The target is a nucleotidyl transferase domain-containing protein from Bacteroidota: MILAAGRGLRMMPLTTNTSKAMIQFNNAMLIGNSLKQLKKLDFESISITVGYKGAELAEYAIKEGVHNVFNTNEKGNSWWLYNTLLQQLDEPLLVLTCDNIVEIDLEWISEQYAKLNSPTCMLIPVKPIKGIEGDFIQTENNQITTLSRTEETPIYGSGIQVLNPKKINDSTEKAENFYDVWQQLMKQNLLFASEAYTKTWFSINTEQQLHTAEKLYT

The starting binder is a nanobody (VHH): QVQLQESGGGLVQPGGSLRLSCAASGFTFSNYDMYWVRQAPEKGLEWVSTIKKDSITTYYKDSVKGRFTVSRDNAKNTLYLQMNSLKPEDAAQYYCARQITLETDDYYRGQGTQVTVSS

Predicted structure:
């Protein structure tokens, strides 16, 4: 699942008339880099969420080989977990955001997930990068105990996670955003973190970050 | 628990002025960039203005630039939008917004306050 329904307020005014997923990055759409990588991997299916300008993004994504498009316009970023046929899915699902420049190592991710005994939800943290803010993660034996914007730790969230939708539905009340989902899971010791991701990761949420990424990754 | 409460909406004539307020609680207001968004009937959410946590850096949608002024008072945990020279196209439900997490693109917003512009 790629989360591409966000309005991109942090990139305004650049996103005034376009979705963030469709912002130009190195002569292509921002989402295009992730889709290109996912097509080369042996996923059973590739899905996206869409919102603002969802029809345009859906047309592009389908041409690029995406199997499913979920319209979550004016819904929160976790709404689809509880309100689509995916709520019945009893399998691990890799969840990405459209704004990451990431080298996807599916074998490593799968190994981490299995090592933690296939938890309800596993966040994939990264080491902090200069100029990119994040929500810092505190753990005890890989169980996440705290998510904090201000209490610095060696790792923070990347927007990448592995989750089981059916297990989430069985253990949580409906939530419209992932922070509320994660808070419920932490209270039950069901939220885990992998080891820090060591492959390329960068997040594009501001115009400055877009310019920095274009200098670094082409 | 994060709470955002908008107020100051109402009915005005074209060319009139309103000042919207957003009272924030349940978080350290001074640590967050804040946004104004609006929604007219049968339309999507439209970004209006941004003010950074520094209280100095501001951005505006082109159609409101020069008419609207965003400001904040971190001591009072309050965000403001001064709206001058109001036009019929400015009629909407106005919301203040705050980012939930930096890893995901989602926002807290309040119940909104209605701005109606009619002759």
């Amino acid at each position: 699942m790629i989360l591409a329904a966000g309005r991109g307020l942090r990139m305004m005014p650049l996103t005034t008339n376009t979705s963030k997923a469709m912002i130009q990055f190195n002569n292509a759409m921002l989402i295009g880099n992730s889709l290109k990588q996912l097509k080369k991997l042996d996923f059973e299916s590739i899905s996206i969420t869409v919102g603002y300008k969802g029809a345009e993004l859906a047309e592009y994504a389908i041409k690029e080989g995406v199997h499913n498009v979920f319209n979550t316009n004016e819904k929160g970023n976790s709404w689809w977990l509880y309100n689509t046929l995916l709520q019945q899915l009893d399998e691990p699902l890799l969840v990405l955001t459209c704004d990451n420049i990431v080298e996807i190592d599916l074998e490593w991710i799968s190994e981490q997930y299995a090592k933690l005994n296939s938890p309800t939800c596993m966040l994939i943290p990264v080491k902090p990068i200069k100029g990119i803010e994040g929500d810092f993660i505190q753990t005890e034996n890989n169980q996440i105990t705290t998510l904090s914007r201000t209490e610095e730790t060696p790792i923070y969230g990347s927007g990448i996670q592995v989750l089981n939708p059916k297990k989430i539905n069985d253990s949580t009340e409906k939530a419209e955003n992932f922070y509320d989902v994660w808070q419920q899971l932490m209270k039950q010791n069901l939220l885990f973190a992998s080891e820090a991701y060591t492959k390329t990761w960068f997040s594009i949420n501001t115009e400055q970050q877009l310019h920095t990424a274009e200098k670094l990754y082409t | 628990q994060v709470q955002l409460q908008e107020s100051g909406g109402g009915l005005v004539q074209p060319g009139g002025s309103l000042r919207l307020s957003c009272a924030a609680s349940g978080f350290t207001f001074s640590n967050y960039d804040m946004y104004w968004v609006r929604q007219a009937p049968e339309k999507g959410l439209e970004w209006v203005s941004t003010i950074k946590k520094d209280s100095i850096t501001t951005y505006y949608k082109d159609s409101v630039k020069g008419r609207f002024t965003v400001s904040r008072d971190n001591a009072k945990n309050t965000l403001y939008l001064q709206m001058n020279s109001l036009k019929p196209e400015d009629a909407a439900q106005y919301y203040c917004a705050r980012q939930i997490t930096l890893e995901t693109d989602d926002y807290y917003r309040g119940q909104g306050t209605q701005v109606t512009v009619s002759s």

The site includes the target's G6 to P13 stretch, its loops around N77, D135, R149 and G159, and the helix carrying Y179. The nanobody meets it mainly through CDR3, with further contacts from CDR1, CDR2 and the framework. Numbering is sequential along each chain and follows no antibody scheme. All structures and outcomes here are computed predictions, and none has been measured.

Q: Round 1 makes the mutation N31I in CDR1, where the asparagine only grazes the target's T150. What happens?

A: Predicted binding is stronger, and N31I is carried forward. I31 rests against the target's R149, probably giving that arginine's hydrocarbon stem a nonpolar partner. The gain comes despite lost hydrogen bonds from binder Q39 to target E74 and from the binder's I100 backbone to R149.

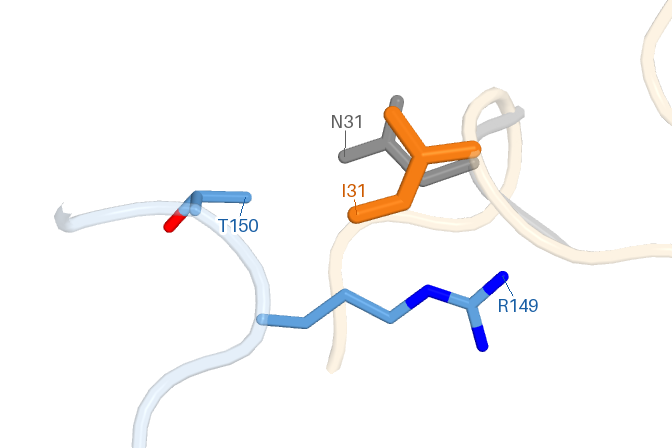
N31I beside target R149 and T150, with the old side chain gray, the new one orange and target residues blue. The close-ups each come from a single predicted structure, whose polar contacts are dashed; the text follows the consensus of the predictions, so the two can differ.

Q: In CDR3, Y107 lies against the target's L9 and hydrogen-bonds to its backbone. How does Y107V fare in round 2?

A: It is predicted to bind more weakly than the best design so far, so Y107 stays. Valine hardly reaches L9, and the lost contact and hydrogen bond are the likely cause. Nearby, binder D105 trades its bond to target R7 for a salt bridge with R10.

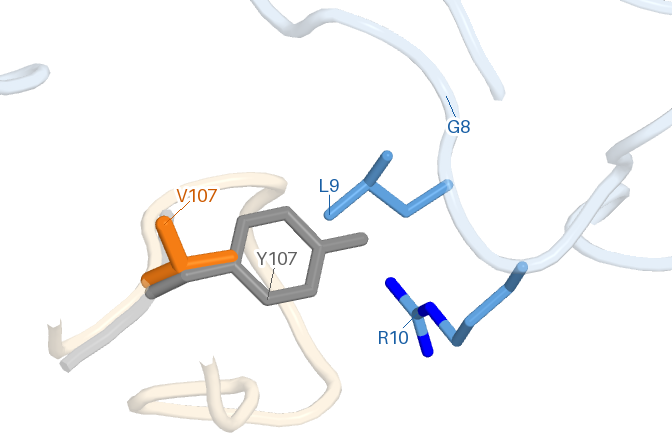
Y107V with target G8, L9 and R10.

Q: Round 3 tries L102A+E103T in CDR3. L102 touches target E133, G134 and R149, and its backbone bonds to R10 and D135. E103 lies along target G157 to G159 and bonds to the backbones of G157 and the like-charged D135. What follows?

A: Predicted binding is about the same, and the pair is not kept. A102 retains the backbone bonds but loses R149, while T103 still lines G157 to G159 without the glutamate's hydrogen bonds. Relief of charge repulsion may offset the lost contacts.

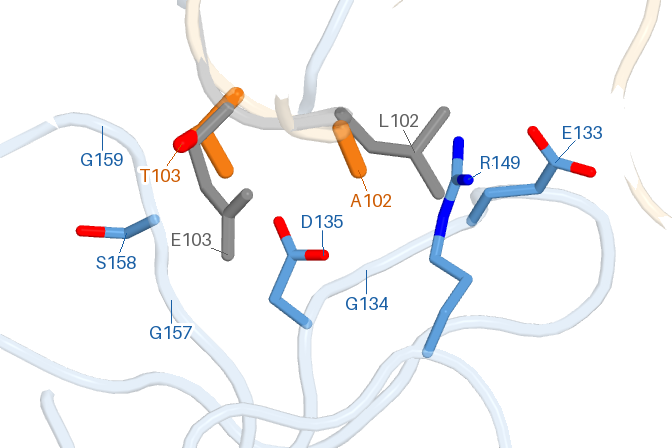
L102A+E103T among target E133 to D135, R149 and G157 to G159.

Q: CDR3's D106 touches target N77 and hydrogen-bonds to its backbone. What does D106N do in round 4?

A: Predicted binding is far weaker, and D106 stays. The nanobody can no longer be placed reliably, so there are no new contacts to read. Asparagine has nearly the same shape, which suggests that the negative charge matters, although no salt bridge explains why.

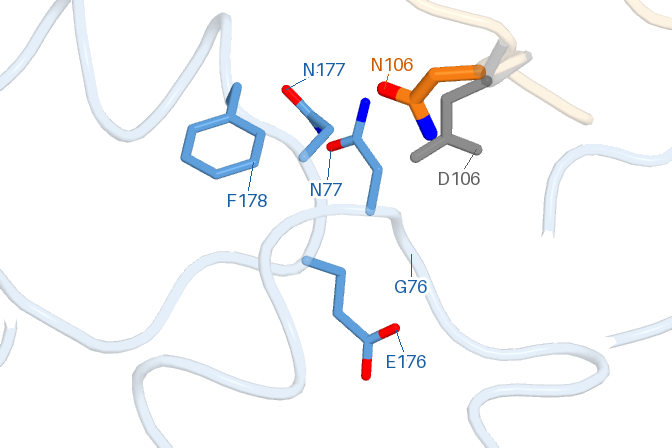
D106N near target G76, N77 and E176 to F178.

Q: Round 5 brings T104Y to CDR3, where the threonine hydrogen-bonds to target N77. What is the effect?

A: The variant is predicted to bind more tightly, and T104Y joins N31I in the best design so far. The ring settles among target L3, T97, G159, F178 and W182. Y104 also hydrogen-bonds to target Q161 and the G159 backbone, and through its own backbone to R10. Tyrosine probably suits this largely hydrophobic pocket because it fills the space while offering a hydroxyl to the polar groups there.

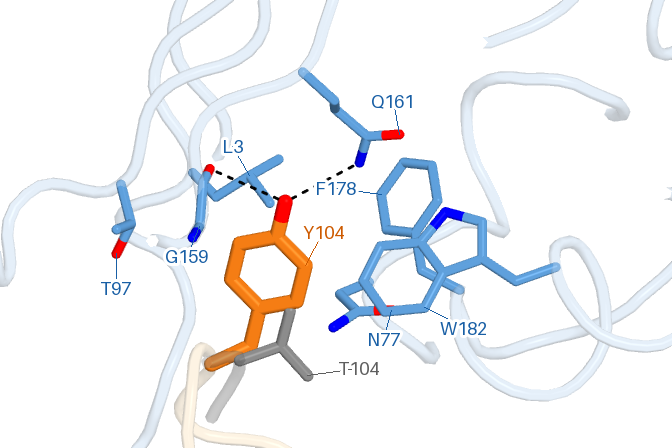
T104Y with target L3, N77, T97, G159, Q161, F178 and W182.

Q: Y35 in CDR1 and Y107 in CDR3 both lean on target L9, and Y107 also bonds to its backbone. What comes of Y35P+Y107F in round 6?

A: Predicted binding is weaker, so both tyrosines remain. P35 scarcely meets L9, and F107 keeps the contact but lacks the hydroxyl for the hydrogen bond. Either loss could be responsible, and proline may also strain the backbone.

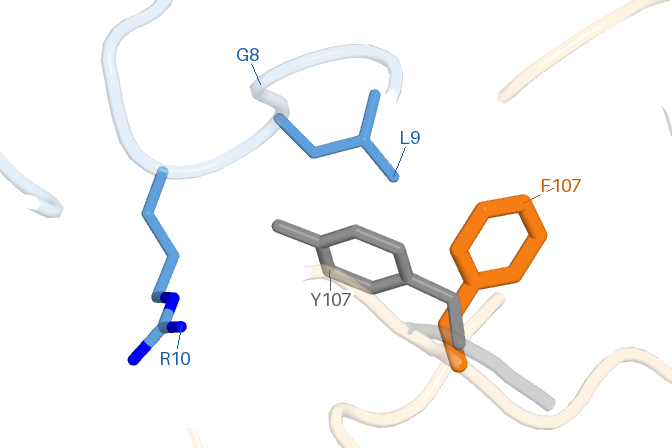
Y107F beside target G8, L9 and R10.

Q: Round 7 tests Y32A in CDR1, where the ring sits against target R149. How does the design respond?

A: It is predicted to bind far more weakly, and Y32 is retained. Alanine makes no lasting contact with the target, and CDR3 contacts shift, with T101 moving from target Y179 to W182. The ring probably gives the arginine a surface to stack on and may also brace CDR3.

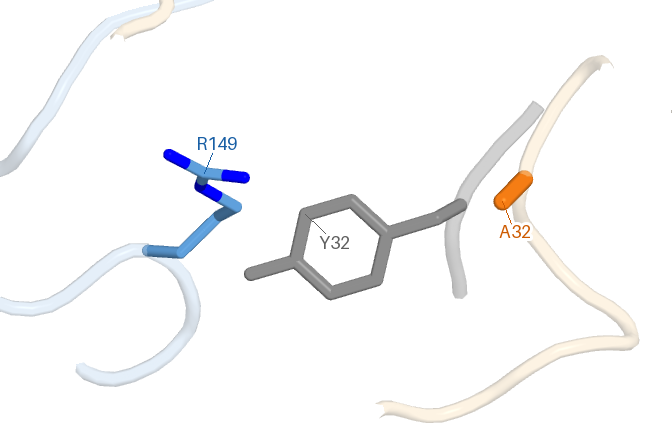
Y32A next to target R149.

Q: D105 in CDR3 touches target G6 and hydrogen-bonds to the backbones of R7 and G8. What about D105Y in round 8?

A: Predicted binding is much weaker, and the mutation is dropped. No dependable arrangement of the complex emerges. A small carboxylate suits the backbone NH groups of a glycine-rich loop, whereas a bulky neutral ring probably cannot fit or bond in the same way.

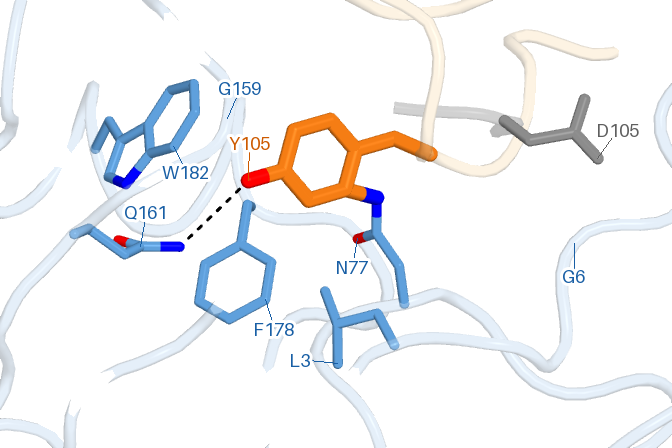
D105Y with target L3, G6, N77, G159, Q161, F178 and W182.

Q: Round 9 combines L102F+Y104D in CDR3. L102 lies along target E133 to D135 and R149, while Y104 occupies the pocket lined by target F178 and W182. What results?

A: This variant is predicted to bind far more weakly, and neither mutation is kept. F102 preserves the backbone bonds and most of leucine's contacts. D104 keeps its backbone bond to target R10 but leaves the pocket to bond with N77. The emptied pocket is the likelier cause, though the mutations are not tested separately.

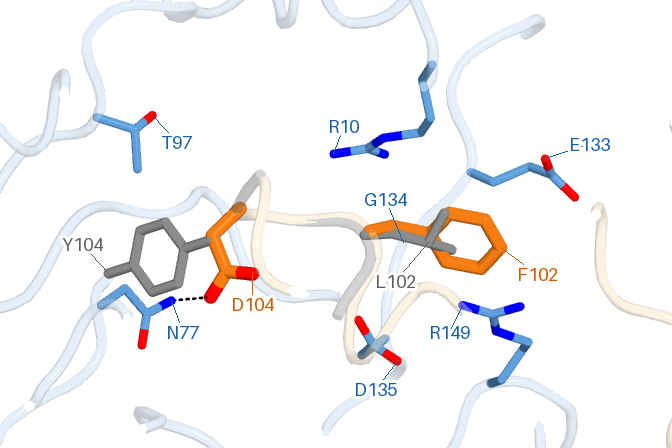
L102F+Y104D among target R10, N77, T97, E133 to D135 and R149.

Q: In round 10 the mutation is D106E, at the CDR3 aspartate that touches and hydrogen-bonds to target N77. Does it matter?

A: Predicted binding hardly changes, so D106 stays. E106 bonds to both the side chain and backbone of N77 and reaches target N177. Set beside D106N, this suggests that charge matters more here than length.

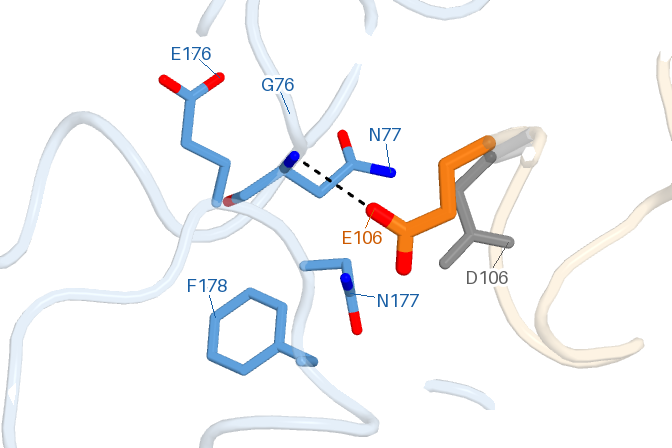
D106E near target G76, N77 and E176 to F178.

Q: Round 11 pairs D105N+Y107W in CDR3. The aspartate bonds to the target backbone at R7 and G8, and the tyrosine does so at L9. How does the pair do?

A: Predicted binding is far weaker, and both are discarded. The modelled complex is too uncertain to show contacts. The lost charge at binder position 105, the larger ring at 107, or both could be at fault.

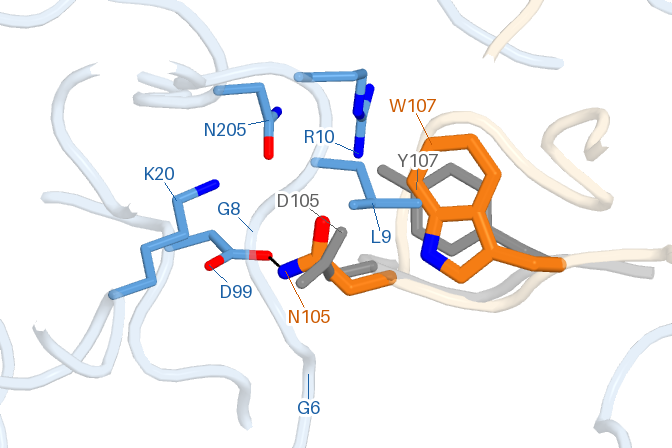
D105N+Y107W with target G6, G8 to R10, K20, D99 and N205.

Q: In CDR3, Q99 touches target R10, and L102 meets target E133 to D135 and R149. Where does Q99T+L102I lead in round 12?

A: The nanobody is predicted to bind more tightly, and both mutations enter the best design so far. T99 still touches R10 and adds a hydrogen bond to R149. I102 keeps leucine's contacts and gains a backbone bond to target N205. Elsewhere, binder Y35 reaches target R10 and binder E103 reaches target W182. The two β-branched residues may steady the loop, but neither can be credited alone.

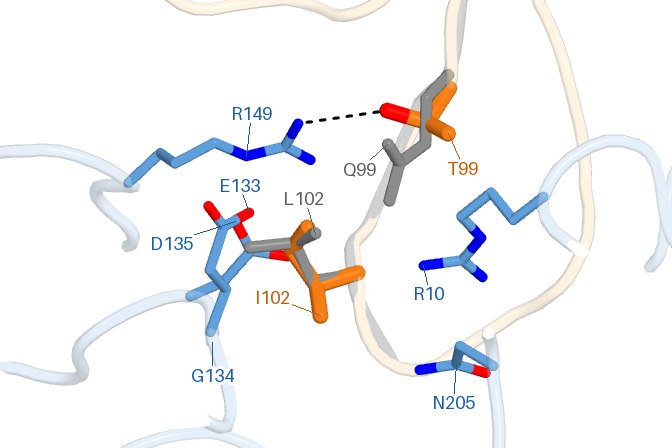
Q99T+L102I among target R10, E133 to D135, R149 and N205.

Q: Round 13 tries T99F+I102N in CDR3. T99 hydrogen-bonds to target R149, while I102 touches that arginine and makes backbone bonds to target R10, D135 and N205. What happens?

A: Weaker binding is predicted, so T99 and I102 stay. F99 touches R10 but has no bond to R149. N102 gains one, yet loses the bond to N205. Binder I100 and Y107 also lose hydrogen bonds, which suggests that the loop sits less well.

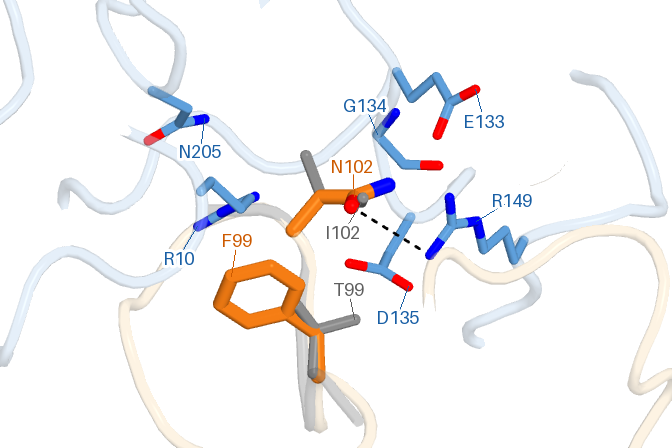
T99F+I102N with target R10, E133 to D135, R149 and N205.

Q: CDR1's Y35 now rests on target L9 and R10, and CDR3's I102 on target E133 to D135 and R149. What does Y35W+I102L bring in round 14?

A: Predicted binding is essentially unchanged, and the pair is not adopted. W35 keeps both contacts and bonds to the L9 backbone, while L102 lacks the bond to target N205 and binder Y107 loses its bond to R10. The gains and losses may cancel.

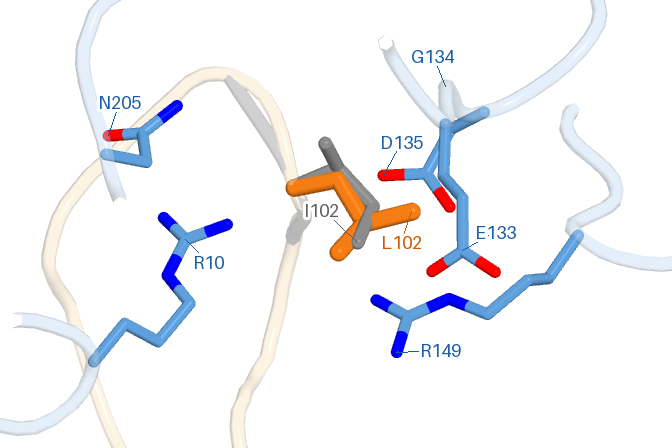
I102L beside target R10, E133 to D135, R149 and N205.

Q: Round 15 makes D105N alone, at the CDR3 aspartate held against target G6, R7 and G8. How does it fare?

A: It is predicted to bind much more weakly, and D105 remains. N105 leaves that loop and bonds instead to target R10, D99 and N205, while binder Y35 and T99 lose touch with R10. The negative charge probably holds this residue against the loop's backbone. This mutation could also be enough to account for round 11.

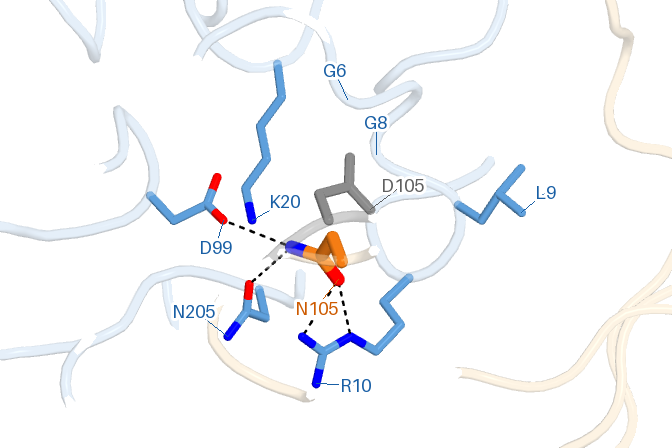
D105N with target G6, G8 to R10, K20, D99 and N205.

The best design overall carries N31I+Q99T+L102I+T104Y. Its interface is modelled with confidence, and its predicted binding is far stronger than that of the start.

Its sequence is: QVQLQESGGGLVQPGGSLRLSCAASGFTFSIYDMYWVRQAPEKGLEWVSTIKKDSITTYYKDSVKGRFTVSRDNAKNTLYLQMNSLKPEDAAQYYCARTITIEYDDYYRGQGTQVTVSS

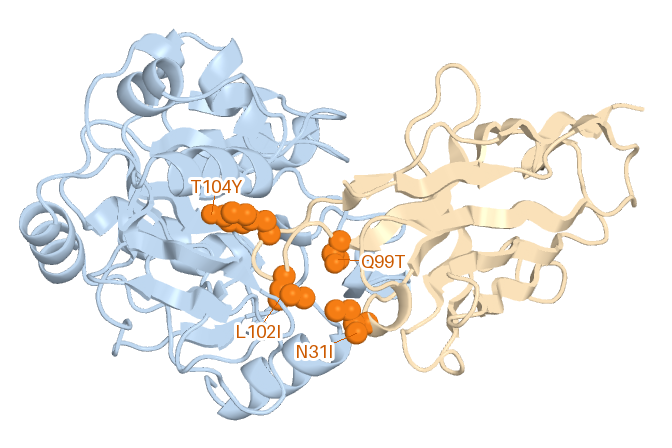
The whole final complex, with the target pale blue, the binder pale orange and the side chains of N31I+Q99T+L102I+T104Y as orange spheres.

Against this target, the predictions favor a CDR3 with tyrosine at 104 to fill the pocket by target F178 and W182, aspartate at 105 to meet the target backbone at R7 and G8, and either acidic residue at 106 beside target N77. Around the target's R149, they favor a nonpolar isoleucine at binder position 31, an aromatic tyrosine at 32, and the pairing of T99 with I102. Over the target's L9, they favor large rings at binder positions 35 and 107, with tyrosine at 107 supplying a hydrogen bond.

Binder positions 102 and 103 look more forgiving, though they are changed only in paired mutations. The changes to avoid are those that neutralize 105 or 106, shrink the rings at 32 or 107, or, judging from paired mutations, put proline at 35 or aspartate at 104.